The target is the bacterial V-type proton ATPase subunit E.

Target sequence: MSIKDIKEKIISDAKNKANKIIEDANNKAKEIREKAKKESEDIKLKILNRINQEILLKKGKIITEANLAARKTILSTKQDIVEKTFNKALDKIIKLDDKQYLNFIKKIILNNIEKGDETIFISSLDKDRVTKNFIKEINDELQTNGKQGKLKLSSTYLDIKGGVVISSDNIRKNSSLEIMFKNVREELGIKITQYLFE

Starting minibinder sequence: MSERERRSARVQTLMAPDASEKDAALYDRFVDVFIRLVFAHVAGESDEVIEQILSDGLNAGDDDEREAMIDQMLVMFAPD

Co-folded model of the target and the binder:
Amino acid sequence: MSIKDIKEKIISDAKNKANKIIEDANNKAKEIREKAKKESEDIKLKILNRINQEILLKKGKIITEANLAARKTILSTKQDIVEKTFNKALDKIIKLDDKQYLNFIKKIILNNIEKGDETIFISSLDKDRVTKNFIKEINDELQTNGKQGKLKLSSTYLDIKGGVVISSDNIRKNSSLEIMFKNVREELGIKITQYLFE
Amino acid sequence: MSERERRSARVQTLMAPDASEKDAALYDRFVDVFIRLVFAHVAGESDEVIEQILSDGLNAGDDDEREAMIDQMLVMFAPD
């Protein structure tokens, strides 16, 4: 074996090692690129799935909110109809004949007095039919039932559509038609709506 | 045909000139029930009496007449 032959083998072995190092580096670089590409695609799909889920949730919320708004509008319309019907009922009470109207006023007074010496206020529109004689008749009935019969009809008229306002010292009970209908509407309006439209 | 479409077609029929007198009379009956409720409430009647006035007055008549009145009220007093 010559010195030349040993020298050529050393160079050949070094060249083979270098080529293998380059080949191994290229293979590792390829694996890194392929892994990065797969991870990028996985992240893309994960983001798209998250976005799709968020879109479905938002769509459901919008539909739910629209349905709630529609139900609120329908309910408001039904309540407006009930209110307008109460207003027509009020107008019809105002237009009652005197006998019927006085019976109604008498019931209001009897249900809202306590002692029997209260002062009764009326509308000027009622001055010719709610008279001192009418109050005297109520006073006679109160005395028969063991109460004071000392109700007084005020000469001061109030700006009301009808009914009465009852005063005792520092307390006024407003039983005007406006307030009575407001109170019935507030207490019974929802129940009336349910009976009429259910 | 949906119930809304059926109700709308029925309202158009009730708005015919001859039908409006019957519907006005039926509506006036419901106004009278509201007057009875006010009288009963002012008189301090029990919840049972109030419930009976509601039940007897607002469910009175046959189902077709009651539905026709409800449809007329929805049209007459609906916004826009």

All structures and binding effects described here are computed, not measured.

Trial 1. I need a binder at least as good as the starting design. Does the variant with F to A at position 34 and F to V at position 39 clear that bar?

Prediction: No, it falls far short. Binder F34 lies against target V82, T85, F86 and I192, whereas A34 reaches only F86. Binder V39 loses target I93 and F104, and the pose shifts. The smaller side chains probably leave this hydrophobic surface poorly covered, though their effects cannot be separated.

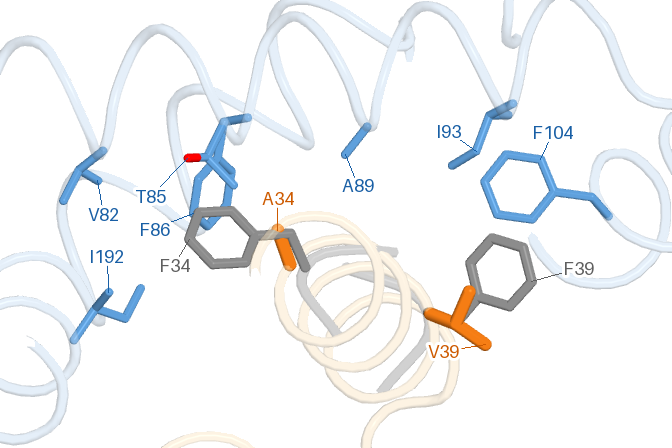
F to A at position 34 and F to V at position 39 near target F86, I93 and F104, with old side chains gray, new ones orange and target residues blue. Dashes in these pictures mark polar contacts in a single prediction; the text counts only contacts that most of the models share.

Trial 2. M to I at position 76: keep or toss, binding-wise?

Prediction: Toss; modelled binding worsens. Neither side chain makes a lasting contact with the target in this pose, so the contacts do not explain the loss.

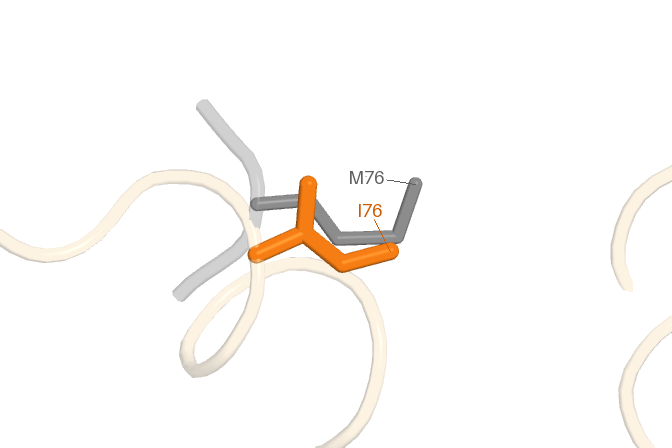
M to I at position 76, with no target residue close enough to draw.

Trial 3. Would I to M at position 50 and S to L at position 55 make the binder better?

Prediction: Probably, yes, by a large margin. Binder M50 keeps the contact with target L188, while position 55 gives up a glancing contact with target Y195. The pose shifts, bringing the binder's first helix onto target I74 and I81, although binder F30 and F34 lose some contacts. That added surface may explain the gain. Both edits enter the parent sequence, the best design so far and the base for further edits.

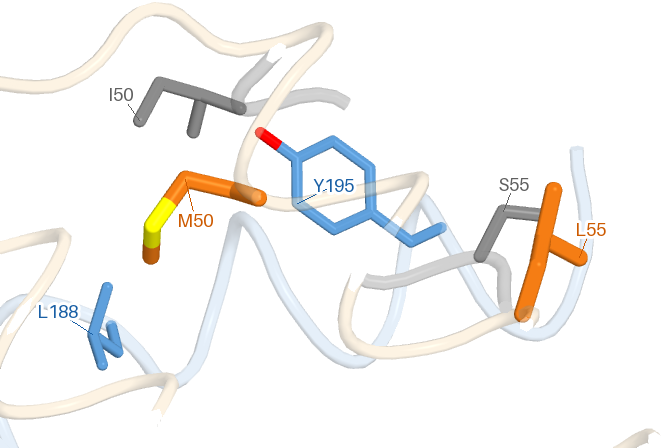
I to M at position 50 and S to L at position 55 near target L188 and Y195, with the old binder laid onto the new pose.

Trial 4. Is the variant with V to I at position 11 at least as good as the parent sequence?

Prediction: No, it falls short. Both side chains meet target I81 from the binder's first helix. The extra carbon may fit awkwardly, but the contacts show no clear cause.

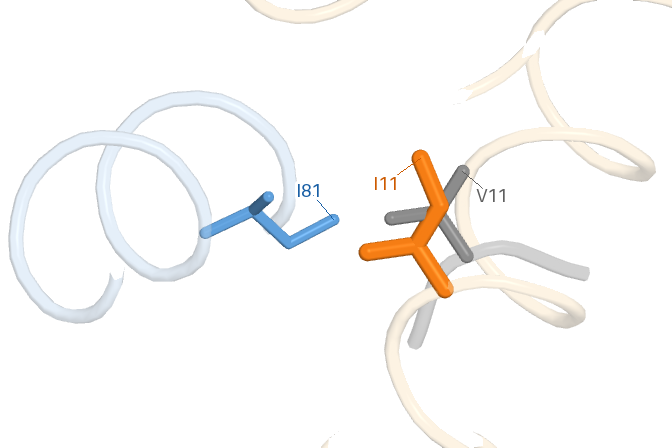
V to I at position 11 beside target I81.

Trial 5. D to N at position 28: keep or toss?

Prediction: Toss; computed binding worsens greatly. In the binder's second helix, a salt bridge to target K88 becomes a hydrogen bond. The pose shifts and the first helix loses contacts. Since the two side chains are similar in size, the negative charge probably matters beside this lysine.

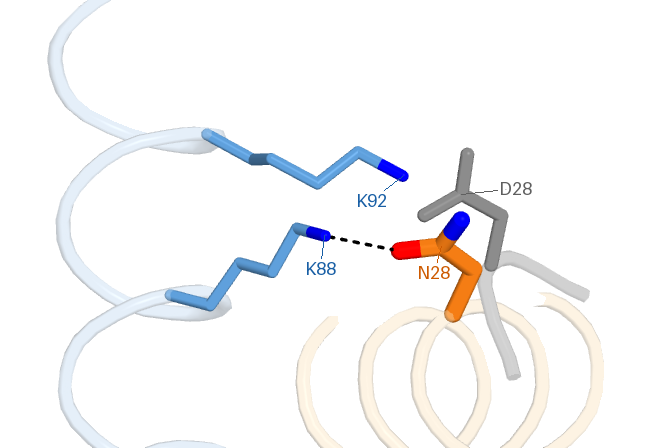
D to N at position 28 near target K88 and K92.

Trial 6. Would F to Y at position 39 make the binder better?

Prediction: Probably not; it looks far worse. Binder F39 nestles among target I93, L96 and F104, while Y39 retains only F104. The added hydroxyl may be costly to bury among these nonpolar side chains.

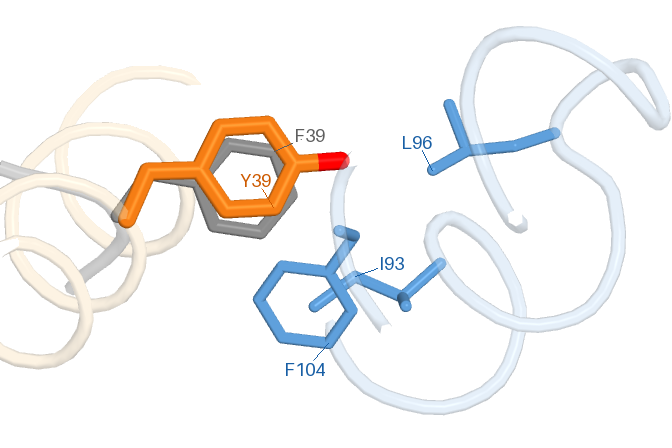
F to Y at position 39 near target I93, L96 and F104.

Trial 7. I need to match or beat the parent sequence. Does the variant with A to G at position 43 and M to I at position 50 manage that?

Prediction: No, it falls far short. Binder A43 rests on target K107, whereas G43 only grazes target N111. Binder I50 still meets target L188, but the pose shifts and the first-helix contacts from trial 3 disappear. This hints that methionine supports that pose, although glycine could also weaken the second helix.

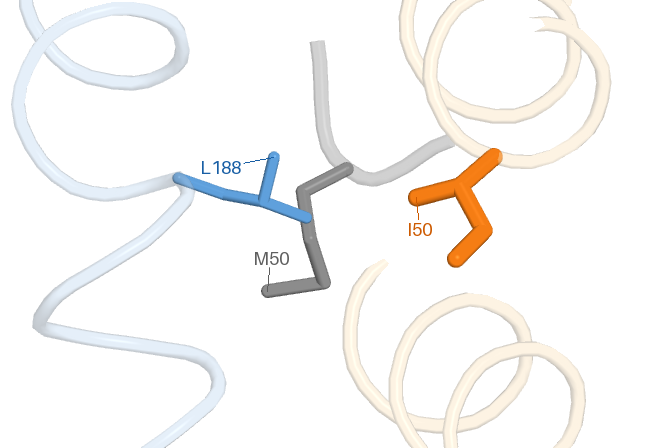
M to I at position 50 beside target L188, with the old binder laid onto the new pose.

Trial 8. L to M at position 58 with L to Y at position 74: keep or toss, binding-wise?

Prediction: Either. Expected binding is about the same. Binder M58 turns a marginal contact with target L196 into a steady one, while binder Y74 loses that residue and keeps target F197. The changes may offset each other, and neither is carried forward.

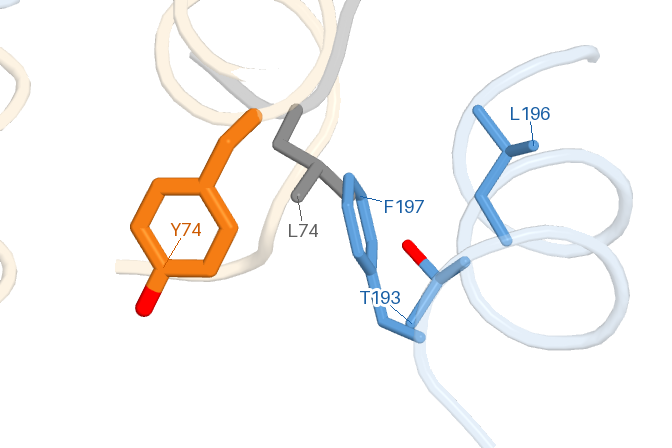
L to Y at position 74 near target T193, L196 and F197.

Trial 9. Would F to M at position 39 and H to E at position 41 make the binder better?

Prediction: Probably not; it looks about unchanged. Binder E41 keeps target V184 but replaces a hydrogen bond to target E187 with a nearby like charge. Binder M39 retains only target F104, as tyrosine did, suggesting that staying nonpolar matters more here than keeping every contact. The parent sequence stays.

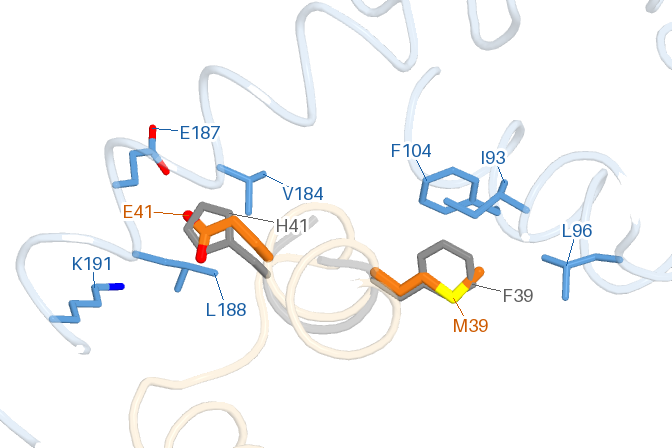
F to M at position 39 and H to E at position 41 near target F104, V184 and E187.

Trial 10. Does the variant with L to M at position 37 and A to E at position 78 at least match the parent sequence?

Prediction: No, it falls far short. Binder M37 keeps target I192 and adds target L188. In the binder's terminal loop, however, E78 loses the backbone hydrogen bond that alanine makes to target K78, with no steady salt bridge replacing it. That loss may contribute, but neither edit is tested alone.

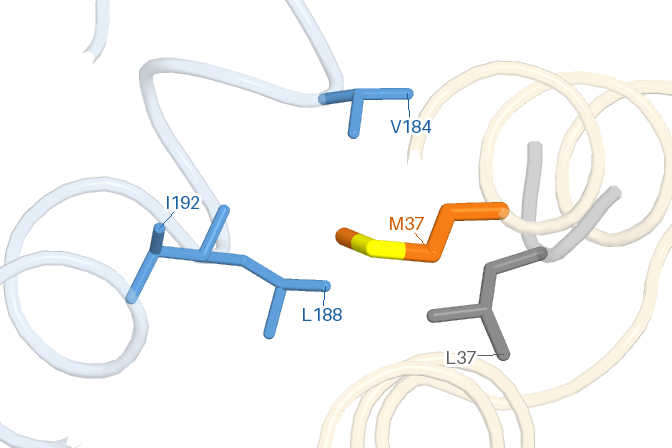
L to M at position 37 near target V184, L188 and I192.

Trial 11. M to W at position 15 with V to W at position 31: keep or toss?

Prediction: Toss; modelled binding is much poorer. Both tryptophans reach target T85, and position 31 lets go of target K92. Binder Y27 loses its hydrogen bonds to target T85, and binder F30 also leaves it. The bulky rings appear to crowd out existing partners.

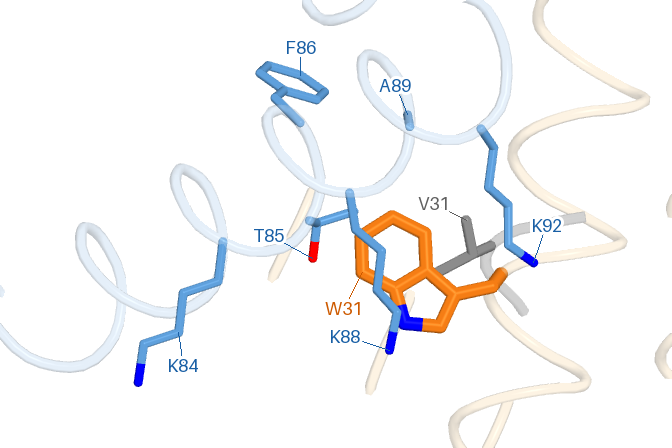
V to W at position 31 near target K84, T85, K88 and A89.

Trial 12. Would D to E at position 28 and V to R at position 75 improve the binder?

Prediction: Probably not; it looks far worse. Binder E28 keeps the salt bridge to target K88 and adds one to target K92. Binder R75 gives up valine's contact with target I81 and only brushes target K78, while the first helix loses contacts. A long positive side chain may suit this hydrophobic spot beside a lysine poorly, though either edit could be responsible.

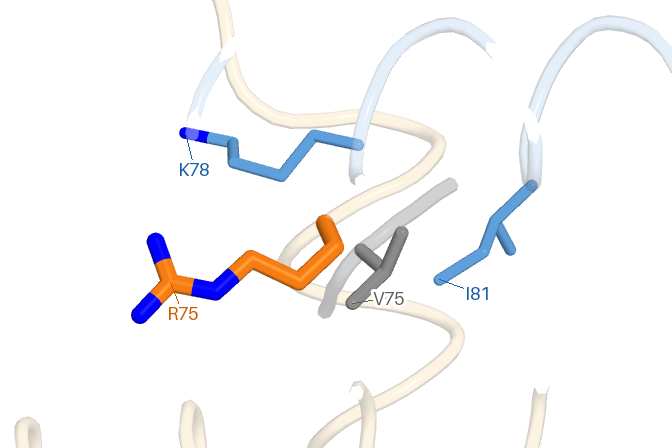
V to R at position 75 near target K78 and I81.

Trial 13. I need a binder at least as good as the parent sequence. Does the variant with S to Y at position 8 clear that bar?

Prediction: Yes, and surpasses it. Binder S8 only skims target T77 and I81, while Y8 lies against target I74, T77 and K78. The ring probably fills space that serine cannot, seating the first helix more fully. This edit joins the parent sequence.

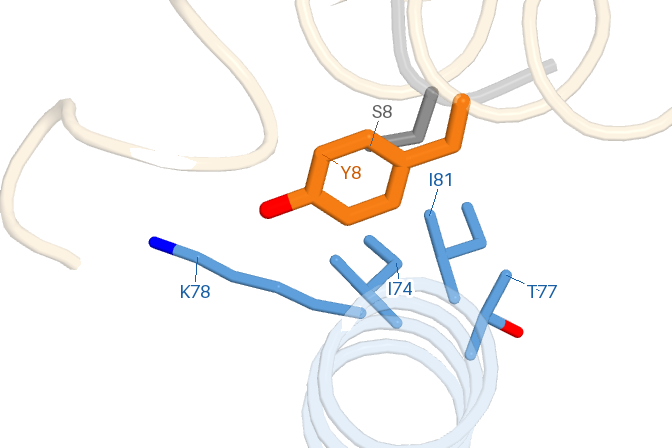
S to Y at position 8 near target I74, T77, K78 and I81.

Trial 14. Y to W at position 27 with F to Y at position 34: keep or toss, binding-wise?

Prediction: Either. Computed binding hardly changes. Binder W27 trades hydrogen bonds to target T85 for contact with target K84 and K88. Binder Y34 leaves target F86 and A89, meets target T85 and V184, and hydrogen bonds to the backbone of target F181. Having a polar partner may make its hydroxyl tolerable. Neither edit is carried forward.

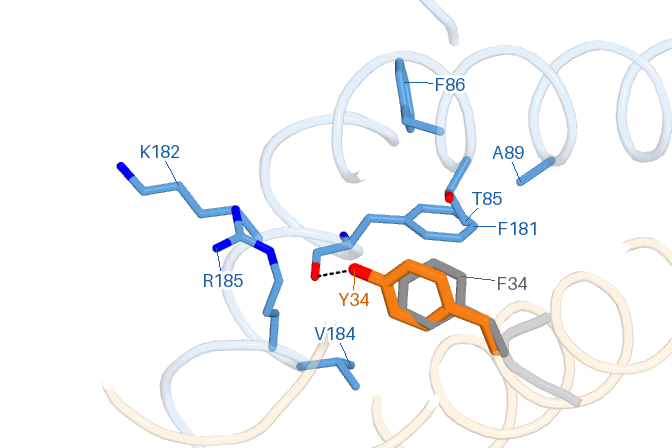
F to Y at position 34 near target T85, F86, F181 and V184.

Trial 15. Would E to D at position 51 make the binder better?

Prediction: Probably not; it looks much the same. Binder D51 keeps target Y195 and gains a salt bridge to target K191, but binder D47 loses its own bridge to that lysine. The third helix seems merely to swap one charge pair for another, and the parent sequence stays.

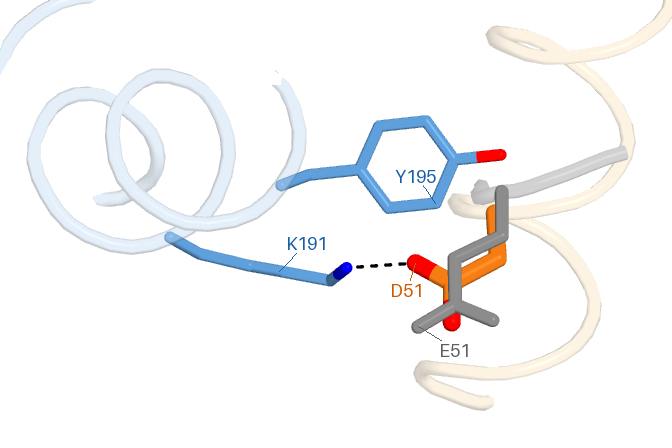
E to D at position 51 near target K191 and Y195.

Trial 16. Does the variant with V to Q at position 31 and F to Y at position 34 measure up to the parent sequence?

Prediction: No, it falls short. Binder Q31 keeps target K88 and K92 but loses target A89, while binder Y34 again bonds to the backbone of target F181. Since tyrosine is tolerated in trial 14, the polar glutamine is the likelier cause, though it is not tested alone.

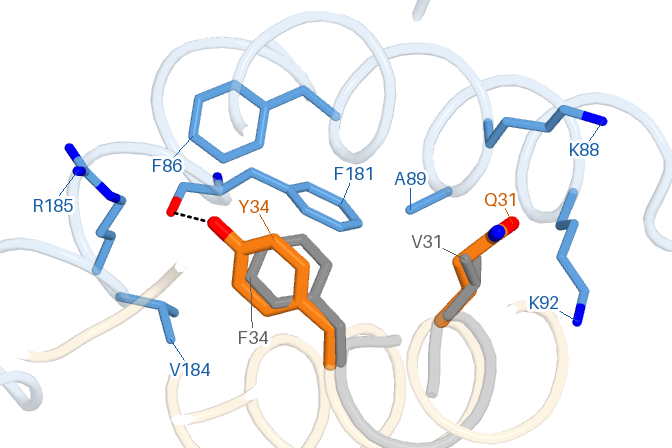
V to Q at position 31 and F to Y at position 34 near target K88, A89, K92 and F181.

Trial 17. M to I at position 76, now in the current parent sequence: keep or toss?

Prediction: Either. Expected binding is essentially unaffected. Unlike in trial 2, this position now sits in the interface. Isoleucine keeps target V82 and T85 and the backbone hydrogen bond to target R185, exchanging contact with target F86 for packing against that arginine. Either hydrophobic side chain seems to serve in this pose, and methionine stays.

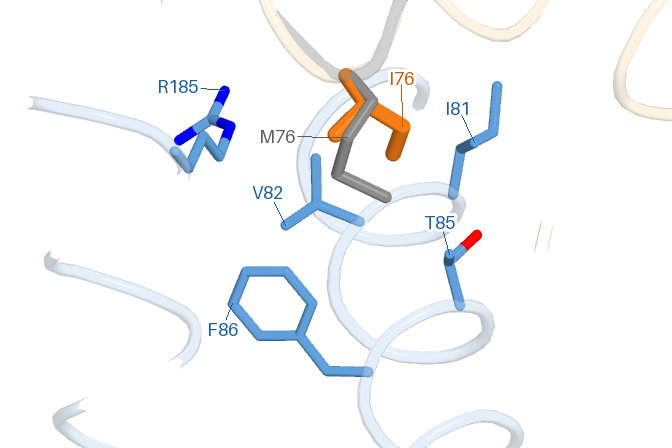
M to I at position 76 near target V82, T85, F86 and R185.

Trial 18. Would V to E at position 42 and L to I at position 54 make the binder better?

Prediction: Probably not; it looks about unchanged. Binder E42 loses target F104, K107 and I108, but keeps target M180 and the backbone hydrogen bond to target N111. Binder I54 preserves the contacts with target I192 and Y195. New contacts from binder Y27, V38 and H41 may compensate for the losses. Neither edit is carried forward.

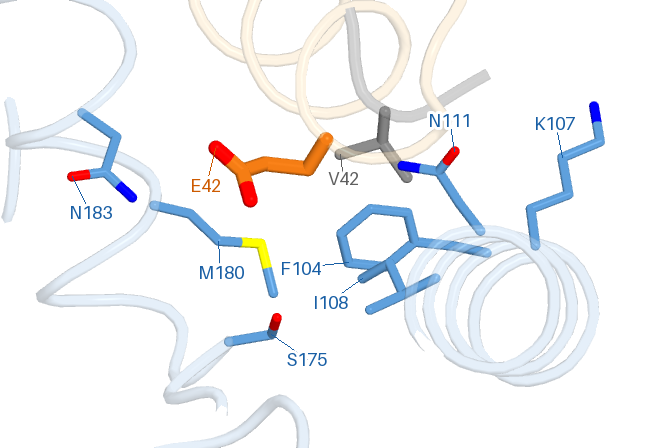
V to E at position 42 near target F104, I108, N111 and M180.

Which design comes out best overall?

The design from trial 13 does, with S to Y at position 8, I to M at position 50 and S to L at position 55. It is predicted to bind far better than the start, and its interface is modelled with confidence.

Final sequence: MSERERRYARVQTLMAPDASEKDAALYDRFVDVFIRLVFAHVAGESDEVMEQILLDGLNAGDDDEREAMIDQMLVMFAPD

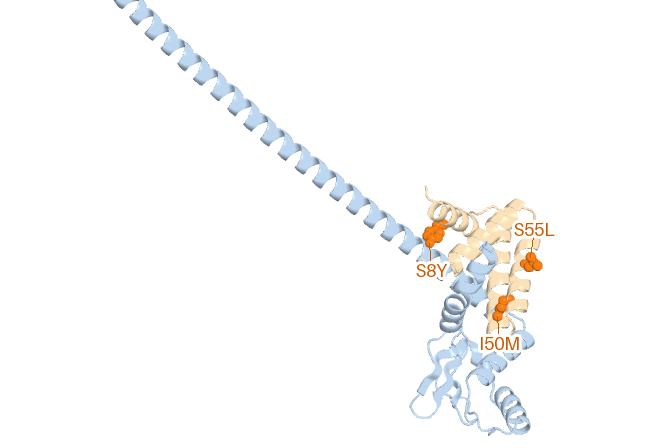
The final complex, with the target pale blue, the binder pale orange and side chains that differ from the start as orange spheres.

What does this target want from a binder?

The predictions favor a broad hydrophobic face. Binder V31, F34, I35, V38 and F39 cover the target surface around A89, I93, F104 and F181. Position 31 seems to suit a compact nonpolar residue, 34 an aromatic ring and 39 a large nonpolar side chain. Binder M50, L54 and residues 73 to 77 extend this face over target I81 and the stretch from R185 to F197. The favored pose comes with the binder's M50 and L55 pair and engages the first helix, where tyrosine is preferred to serine at 8 and valine to isoleucine at 11.

Around that face, the predictions favor aspartate at binder position 28, near target K88 and K92. The best design also keeps the backbone hydrogen bond from binder A78 to target K78. Binder positions 27, 41, 42, 51, 54, 58, 74 and, in the final pose, 76 accept the substitutions tried without clear gain.

The predictions argue against removing the charge at 28, adding a hydroxyl at 39, shrinking 34 and 39 together, or placing tryptophans at both 15 and 31. Glutamine at 31, glycine at 43, arginine at 75 and glutamate at 78 also warrant caution, though each is seen only alongside another edit.